Interviewer: The target is a type VI secretion protein from Burkholderia, with this sequence: MKGRSSLVVCLGLVLLGMSGCSSTSTSTSPTQSAARAAVDGARAAYAAGDYGRTIAILGRAREIDGADVDTQVAAHKLLAFSYCVTNRVATCRAEFSKILDLNPRFELSPAEKGHPIWGPAFETARRRHASAS

The starting nanobody, numbered sequentially, is: QVQLQESGGGLVQAGGSLRLSCAASGTIFNLIFVGWYRQAPGKERELVAGIISGISTNYADSVKSRFTISRDNAKNTVYLQMNSLKPEDTAVYYCAAIFPKRSGKLYWGQGTQVTVSS

Predicted complex (target, then binder):
Amino acid sequence: MKGRSSLVVCLGLVLLGMSGCSSTSTSTSPTQSAARAAVDGARAAYAAGDYGRTIAILGRAREIDGADVDTQVAAHKLLAFSYCVTNRVATCRAEFSKILDLNPRFELSPAEKGHPIWGPAFETARRRHASAS
Amino acid sequence: QVQLQESGGGLVQAGGSLRLSCAASGTIFNLIFVGWYRQAPGKERELVAGIISGISTNYADSVKSRFTISRDNAKNTVYLQMNSLKPEDTAVYYCAAIFPKRSGKLYWGQGTQVTVSS
Repeated sequence: MKGRSSLVVCLGLVLLGMSGCSSTSTSTSPTQSAARAAVDGARAAYAAGDYGRTIAILGRAREIDGADVDTQVAAHKLLAFSYCVTNRVATCRAEFSKILDLNPRFELSPAEKGHPIWGPAFETARRRHASAS
Repeated sequence: QVQLQESGGGLVQAGGSLRLSCAASGTIFNLIFVGWYRQAPGKERELVAGIISGISTNYADSVKSRFTISRDNAKNTVYLQMNSLKPEDTAVYYCAAIFPKRSGKLYWGQGTQVTVSS
């Protein structure tokens, strides 16, 4: 947590003294930061194979709905993977459909496309999404 | 620490049969997935047959009715019976599995060559 004090995010600060703002990048909002933290916690649970905790973290993180598209896609991808490998394939497809609503050009990576459960689930979601357009 | 060991590959004439075996170092009845992929020269690895959650079977369209996957829990082994083999079935065949309590990714055996001559 570093601040560039005084500065930057436009604060512009005060002119009176204002100092200017000429040089700062946009800060991440509190909602975006909280959403990323939830996704990071869920990713760690997912990597450990704790799919129930992955789903629980992401299911209660309302801030994800207000986050940027990449963060929302990452969250729904972890949910889809977790549902697919815990025998909830219809719910897995619904999560992929949410990803496709956010980014119609989303693709699984080559290593992910060959997966025997979420690979076919994603292809079904993609065909259904394309038909509904 | 998981090992998958394939056996049963070889050369066979078109129309013949082979049975592949995959022995796992751990119990196979709890796997999220166990099955067979193949990779022909110049092509991507593709799913051939699998058992999901111990009870659902899945087959690629190109092998339906000719190939049968089965398992023997007492021997901790999964089999792929391949009948009516065609030259286009020539490939390296890989056993693959998804284990519980892991990231949901596939773990692979080393592969066994199947060559079908015309």

Designer: All structures and binding effects here are predictions from computer models, not measurements.

Interviewer: The first design changes the binder's Ile32 to Val in CDR1, and Ile98 to Phe and Gly104 to Trp in CDR3. What happens?

Designer: Computed binding goes down sharply, and no reliable pose emerges. Gly104 originally makes backbone hydrogen bonds to the target's Tyr51 and His115, an approach probably too close for tryptophan. The starting nanobody remains the parent, the design we build on.

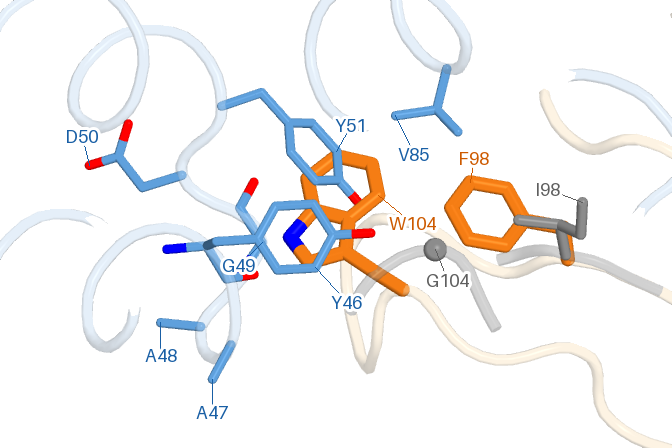
Gly104 to Trp and Ile98 to Phe near target Tyr46, Tyr51 and Val85, with old side chains gray, new ones orange and the target blue. Each close-up shows one of several predicted models, with close polar atoms joined by dashes; the text counts only contacts that most of the models share.

Interviewer: What about Arg102 to Asp, Gly104 to Ala and Leu106 to Tyr, all in CDR3?

Designer: The modelled interface improves greatly, making this the new parent. Asp102 packs against and hydrogen-bonds to target Tyr51, which arginine bonded through its backbone. Ala104 trades glycine's hydrogen bonds for packing against target Tyr51, Val85 and Trp118, suggesting that a methyl group suits this hydrophobic spot. Tyr106 rests on target His115, whereas leucine met Pro116.

The pose also shifts. Binder Ile32 moves from target Val85 to Pro116, while framework Arg45 and Leu47 reach target Ala111 and Gly114. Binder Tyr37 loses its bond to target Gly114, and binder Ile52 leaves target Ile117. No single mutation can take the credit.

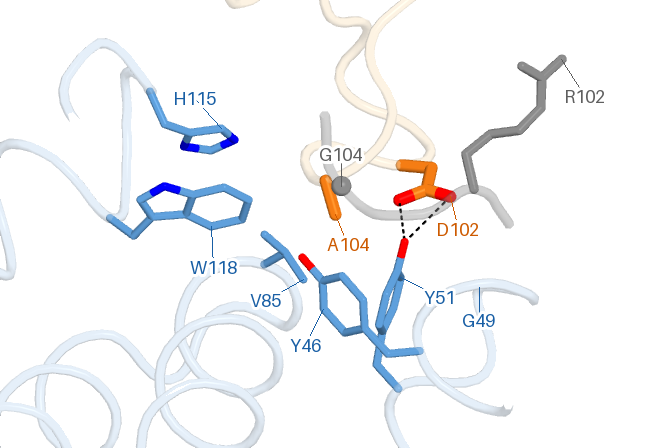
Gly104 to Ala and Arg102 to Asp beside target Tyr51, Val85 and Trp118.

Interviewer: Suppose those positions change again: Asp102 to Val, Ala104 to Val and Tyr106 to Asn?

Designer: That is a far poorer predicted binder, with no trustworthy pose. Valine's side chain cannot hydrogen-bond to target Tyr51, a branched residue may crowd position 104, and asparagine offers target His115 no ring.

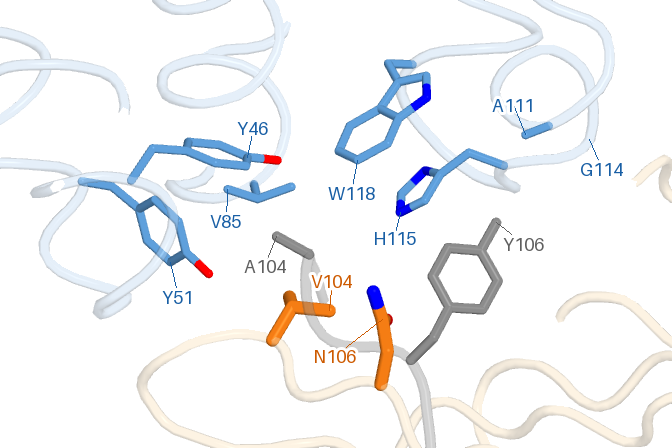
Ala104 to Val and Tyr106 to Asn near target Tyr51, His115 and Trp118.

Interviewer: And Leu31 to Ile in CDR1, with Ile98 to Leu and Ser103 to Asn in CDR3?

Designer: These are predicted to be very damaging, and the placement becomes uncertain. In the parent, Leu31 has no lasting target contact, Ile98 touches target Pro116, and Ser103 bonds to target His115 through its backbone. Those contacts don't explain why such modest changes cost so much.

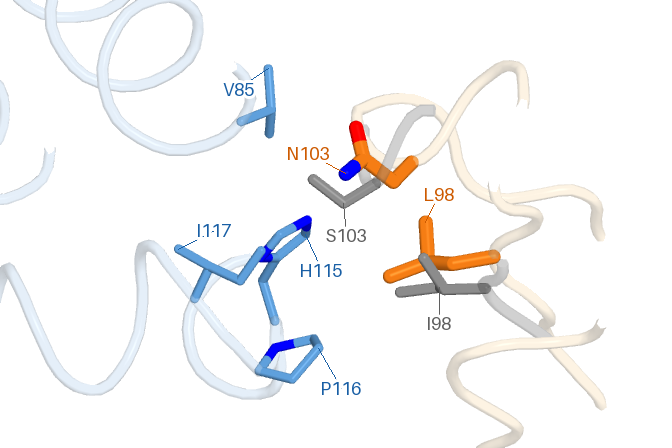
Ser103 to Asn and Ile98 to Leu near target His115, Pro116 and Ile117.

Interviewer: How do Ile32 to Met, Phe33 to Tyr and Asp102 to Trp fare?

Designer: Computed binding drops steeply, leaving no dependable pose. Both CDR1 residues pack against target Pro116 in the parent. A flexible chain and an added hydroxyl might disturb that fit, or tryptophan might be too bulky beside target Tyr51.

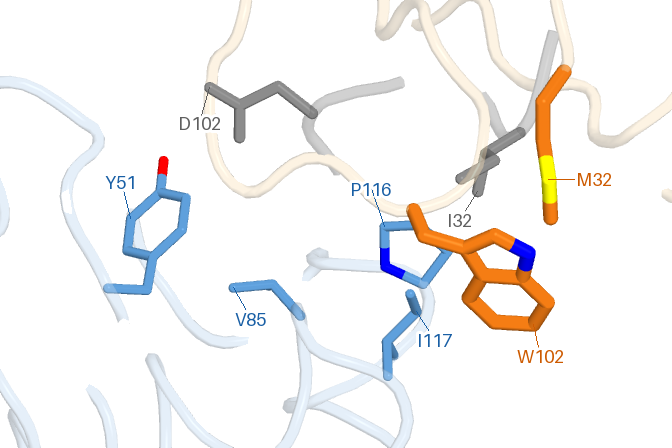
Asp102 to Trp and Ile32 to Met near target Tyr51 and Pro116.

Interviewer: What if Ile32 to Met comes with Phe33 to Ile and Tyr106 to Ser?

Designer: The modelled interface deteriorates badly, with no convincing placement. The binder gives up the rings that meet target Pro116 and His115. Aromatic faces generally stack well against proline and histidine, so losing them plausibly matters.

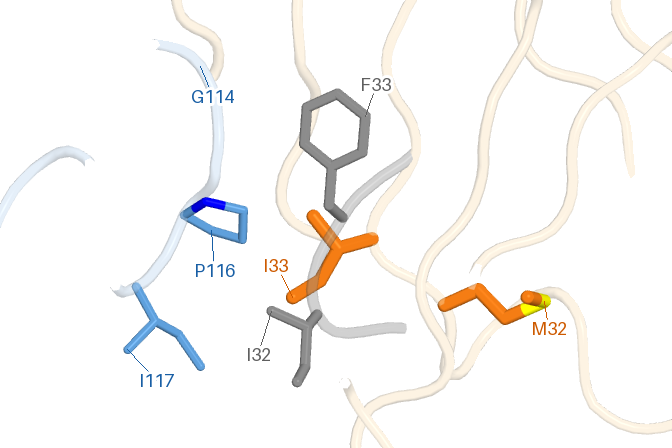
Phe33 to Ile and Ile32 to Met near target Pro116 and Ile117.

Interviewer: Take Ile32 to Val, Ala104 to Ser and Tyr106 to Pro.

Designer: Together they are predicted to weaken binding greatly, and the pose is unresolved. Valine has less reach toward target Pro116, and serine brings a hydroxyl to alanine's hydrophobic site. Proline removes the ring against target His115 and restricts the backbone. Any of these could contribute.

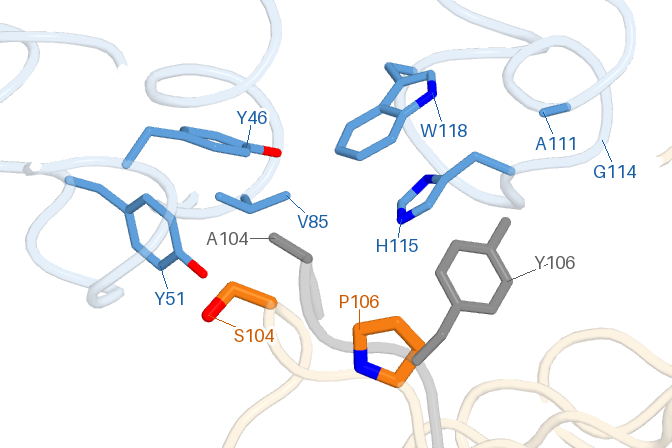
Ala104 to Ser and Tyr106 to Pro near target Val85, His115 and Trp118.

Interviewer: How about Phe33 to Gly, Ala104 to Leu and Tyr106 to Phe?

Designer: Computed binding falls a long way, without a credible pose. Glycine leaves no side chain to cover target Pro116, and leucine may overfill the space by target Tyr51, Val85 and Trp118. Phe106 keeps its ring, but its own effect can't be separated out.

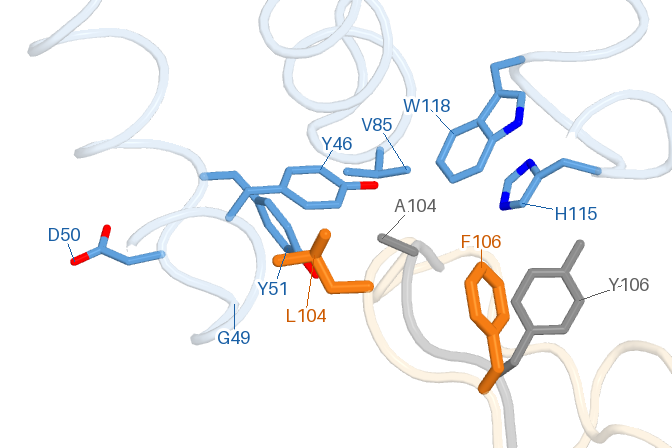
Ala104 to Leu and Tyr106 to Phe near target Tyr51, Val85 and His115.

Interviewer: What comes of Ile32 to Leu, Asp102 to Arg and Tyr106 to Pro?

Designer: A much poorer predicted binder, which docks differently. Leu32 only grazes target Glu63, Arg102 finds no consistent partner, and Pro106 lies against target Pro30. Their former contacts with target Pro116, Tyr51 and His115 are gone.

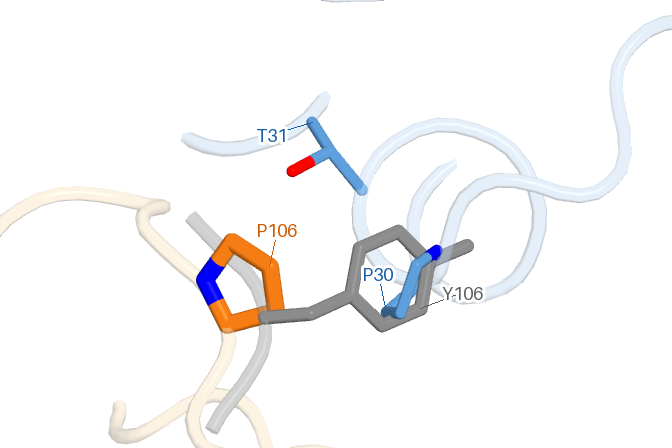
Tyr106 to Pro beside target Pro30 and Thr31.

Interviewer: And Ile32 to Tyr, Ile98 to Leu and Ser103 to Leu?

Designer: This combination is predicted to be advantageous and becomes the parent. Tyr32 keeps target Pro116 and adds Ile117, while Leu98 extends from target Pro116 to His115. Leu103 retains the backbone bond to target His115 and also packs against Val85 and Ile117.

Covering more hydrophobic surface probably explains the gain. Leu98 also appeared alongside Ile31 and Asn103, so that earlier loss seems to have depended on its companions.

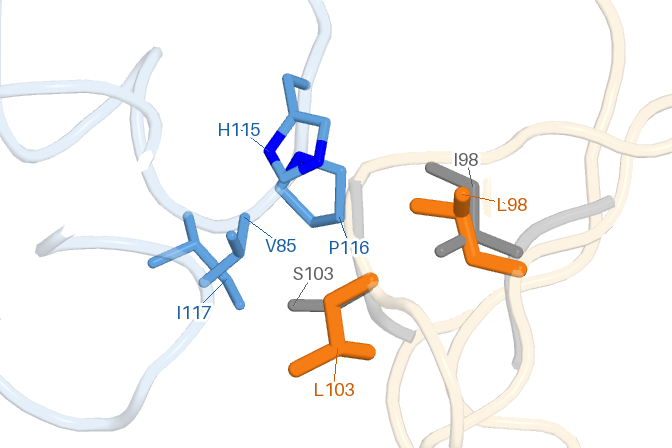
Ser103 to Leu and Ile98 to Leu beside target Val85, His115, Pro116 and Ile117.

Interviewer: From there, what do Tyr32 to Gln, Phe33 to Glu and Leu103 to Tyr do?

Designer: They send computed binding far down, and no clear pose remains. Polar and charged groups replace the rings on target Pro116, where shedding their water is probably costly. Tyrosine may also fit target Val85 and Ile117 less well than leucine.

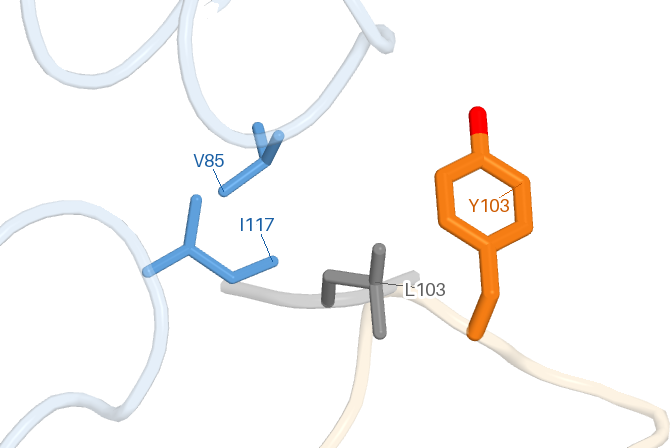
Leu103 to Tyr near target Val85 and Ile117.

Interviewer: What about Tyr32 to Phe, Phe33 to Ile and Leu103 to Pro?

Designer: The modelled interface deteriorates, and the nanobody sits differently. Phe32 leaves target Pro116 and Ile117 for Val85, while Ile33 spreads from target Pro116 onto Val85, His115 and Ile117. Pro103 keeps the backbone bond and target Val85, but swaps Ile117 for Tyr51 and Trp118. The hydrophobic patch is still engaged, so the contacts don't readily explain the decline.

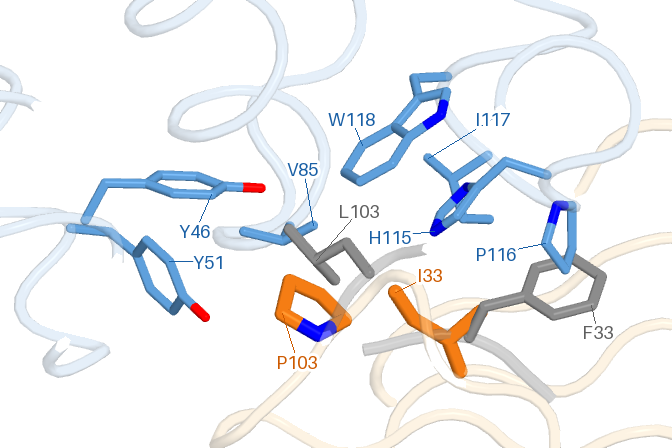
Leu103 to Pro and Phe33 to Ile among target Tyr51, Val85, Pro116 and Trp118.

Interviewer: Consider Tyr32 to Glu, Leu98 to Ile and Tyr106 to Arg.

Designer: They are predicted to weaken binding severely, in another pose. Glu32 hydrogen-bonds to target Tyr46, Tyr51 and His115 and packs by Val85 and Trp118. Ile98 keeps target Pro116 but loses His115, and Arg106 leaves target His115 to bond with the Ala111 backbone. The new bonds may not repay the lost ring packing and a charge placed in hydrophobic surroundings.

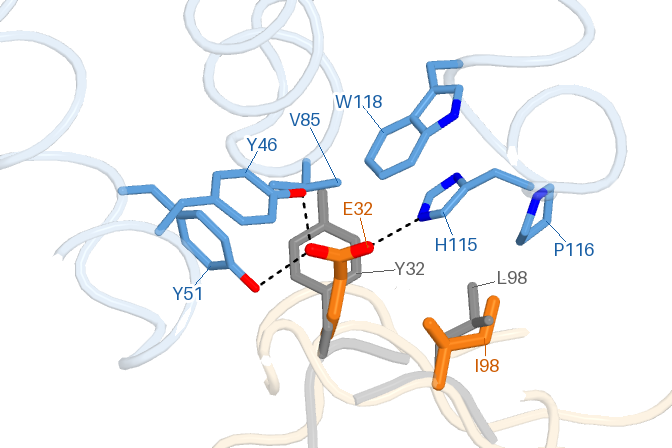
Tyr32 to Glu and Leu98 to Ile among target Tyr46, Tyr51, His115 and Pro116.

Interviewer: And Tyr32 to Ile and Asp102 to Thr, with Ile52 to Leu in CDR2?

Designer: Computed binding goes down heavily. Leu52 touches target Pro116, as the parent's isoleucine does. However, Ile32 has no stable contact, Thr102 merely brushes target Tyr51 without the hydrogen bond, and binder Leu103 loses target Ile117. The grip appears to loosen on both sides of the patch.

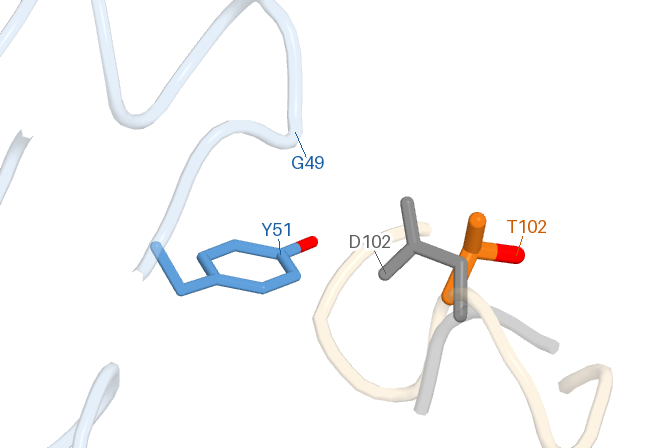
Asp102 to Thr near target Gly49 and Tyr51.

Interviewer: How do Tyr32 to Phe, Leu98 to Ala and Tyr106 to Arg turn out?

Designer: They are predicted to be highly damaging, leaving the pose in doubt. Alanine is probably too short to span target His115 and Pro116 as leucine does, and arginine replaces the ring against that histidine.

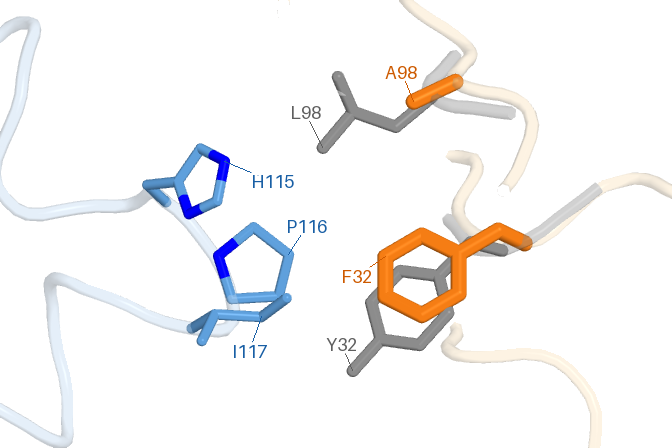
Tyr32 to Phe and Leu98 to Ala near target His115, Pro116 and Ile117.

Interviewer: What of Phe33 to Leu, Leu103 to Trp and Tyr106 to Leu?

Designer: This is a far poorer predicted binder, and its position is unsettled. Everything stays hydrophobic, so shape may be the issue. The rings on target Pro116 and His115 disappear, while a bulky one arrives by target Val85 and Ile117.

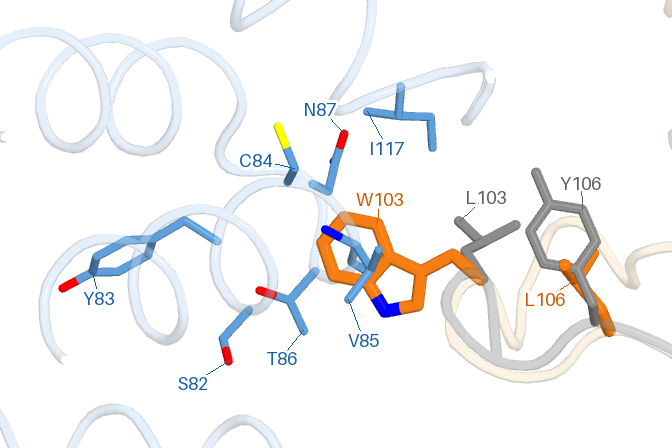
Leu103 to Trp and Tyr106 to Leu, with target Val85 and Ile117 drawn.

Interviewer: And Tyr32 to Lys, Asp102 to Ser and Ala104 to Phe?

Designer: The modelled interface deteriorates greatly as the nanobody relocates. Lys32 meets target Ala48 instead of Pro116 and Ile117, Ser102 loses target Tyr51, and Phe104 lies against target Glu112. Phenylalanine probably cannot fit where alanine sat.

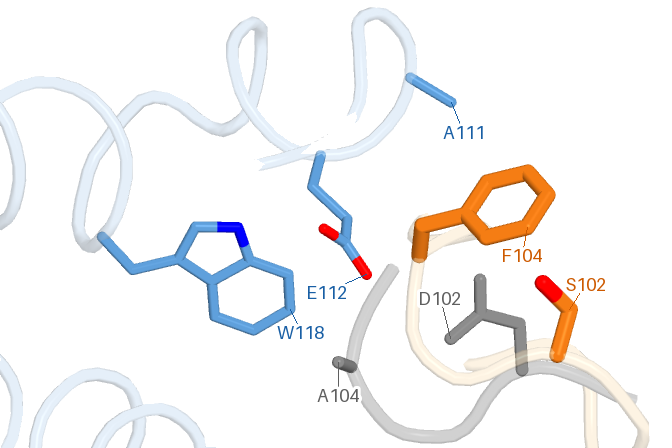
Ala104 to Phe and Asp102 to Ser, with target Ala111, Glu112 and Trp118 drawn.

Interviewer: Which design comes out best overall?

Designer: The one carrying Ile32 to Tyr, Ile98 to Leu, Arg102 to Asp, Ser103 to Leu, Gly104 to Ala and Leu106 to Tyr. It is a far better predicted binder than the start, with a confidently modelled interface: QVQLQESGGGLVQAGGSLRLSCAASGTIFNLYFVGWYRQAPGKERELVAGIISGISTNYADSVKSRFTISRDNAKNTVYLQMNSLKPEDTAVYYCAALFPKDLAKYYWGQGTQVTVSS

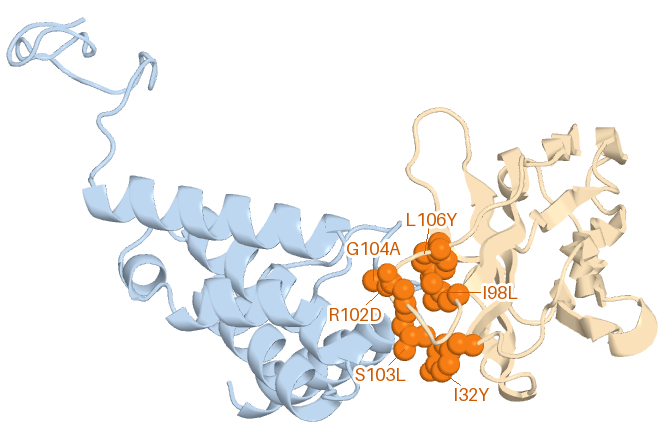
The whole final complex, with the target pale blue, the binder pale orange and changed side chains as orange spheres.

Interviewer: So what does this target want from a binder?

Designer: The predictions favor close hydrophobic packing around the target's His115, Pro116 and Ile117, extending to Tyr51, Val85 and Trp118. On the binder, that means aromatic Tyr32 and Phe33 with aliphatic Ile52 and Leu98 around the proline, and Tyr106 against the histidine. Binder Leu103 covers the valine and isoleucine while bonding to the histidine through its backbone. Position 104 suits a small, nonpolar alanine, and Asp102 supplies a hydrogen bond to target Tyr51. Framework Glu44, Arg45 and Leu47 add contacts with target Pro110, Ala111 and Gly114.

The predictions disfavor anything larger than alanine at binder position 104, charges at 32 or 33, large rings at 103, and giving up Phe33, Asp102 or Tyr106. Because the mutations always come in groups, each of these preferences remains an inference.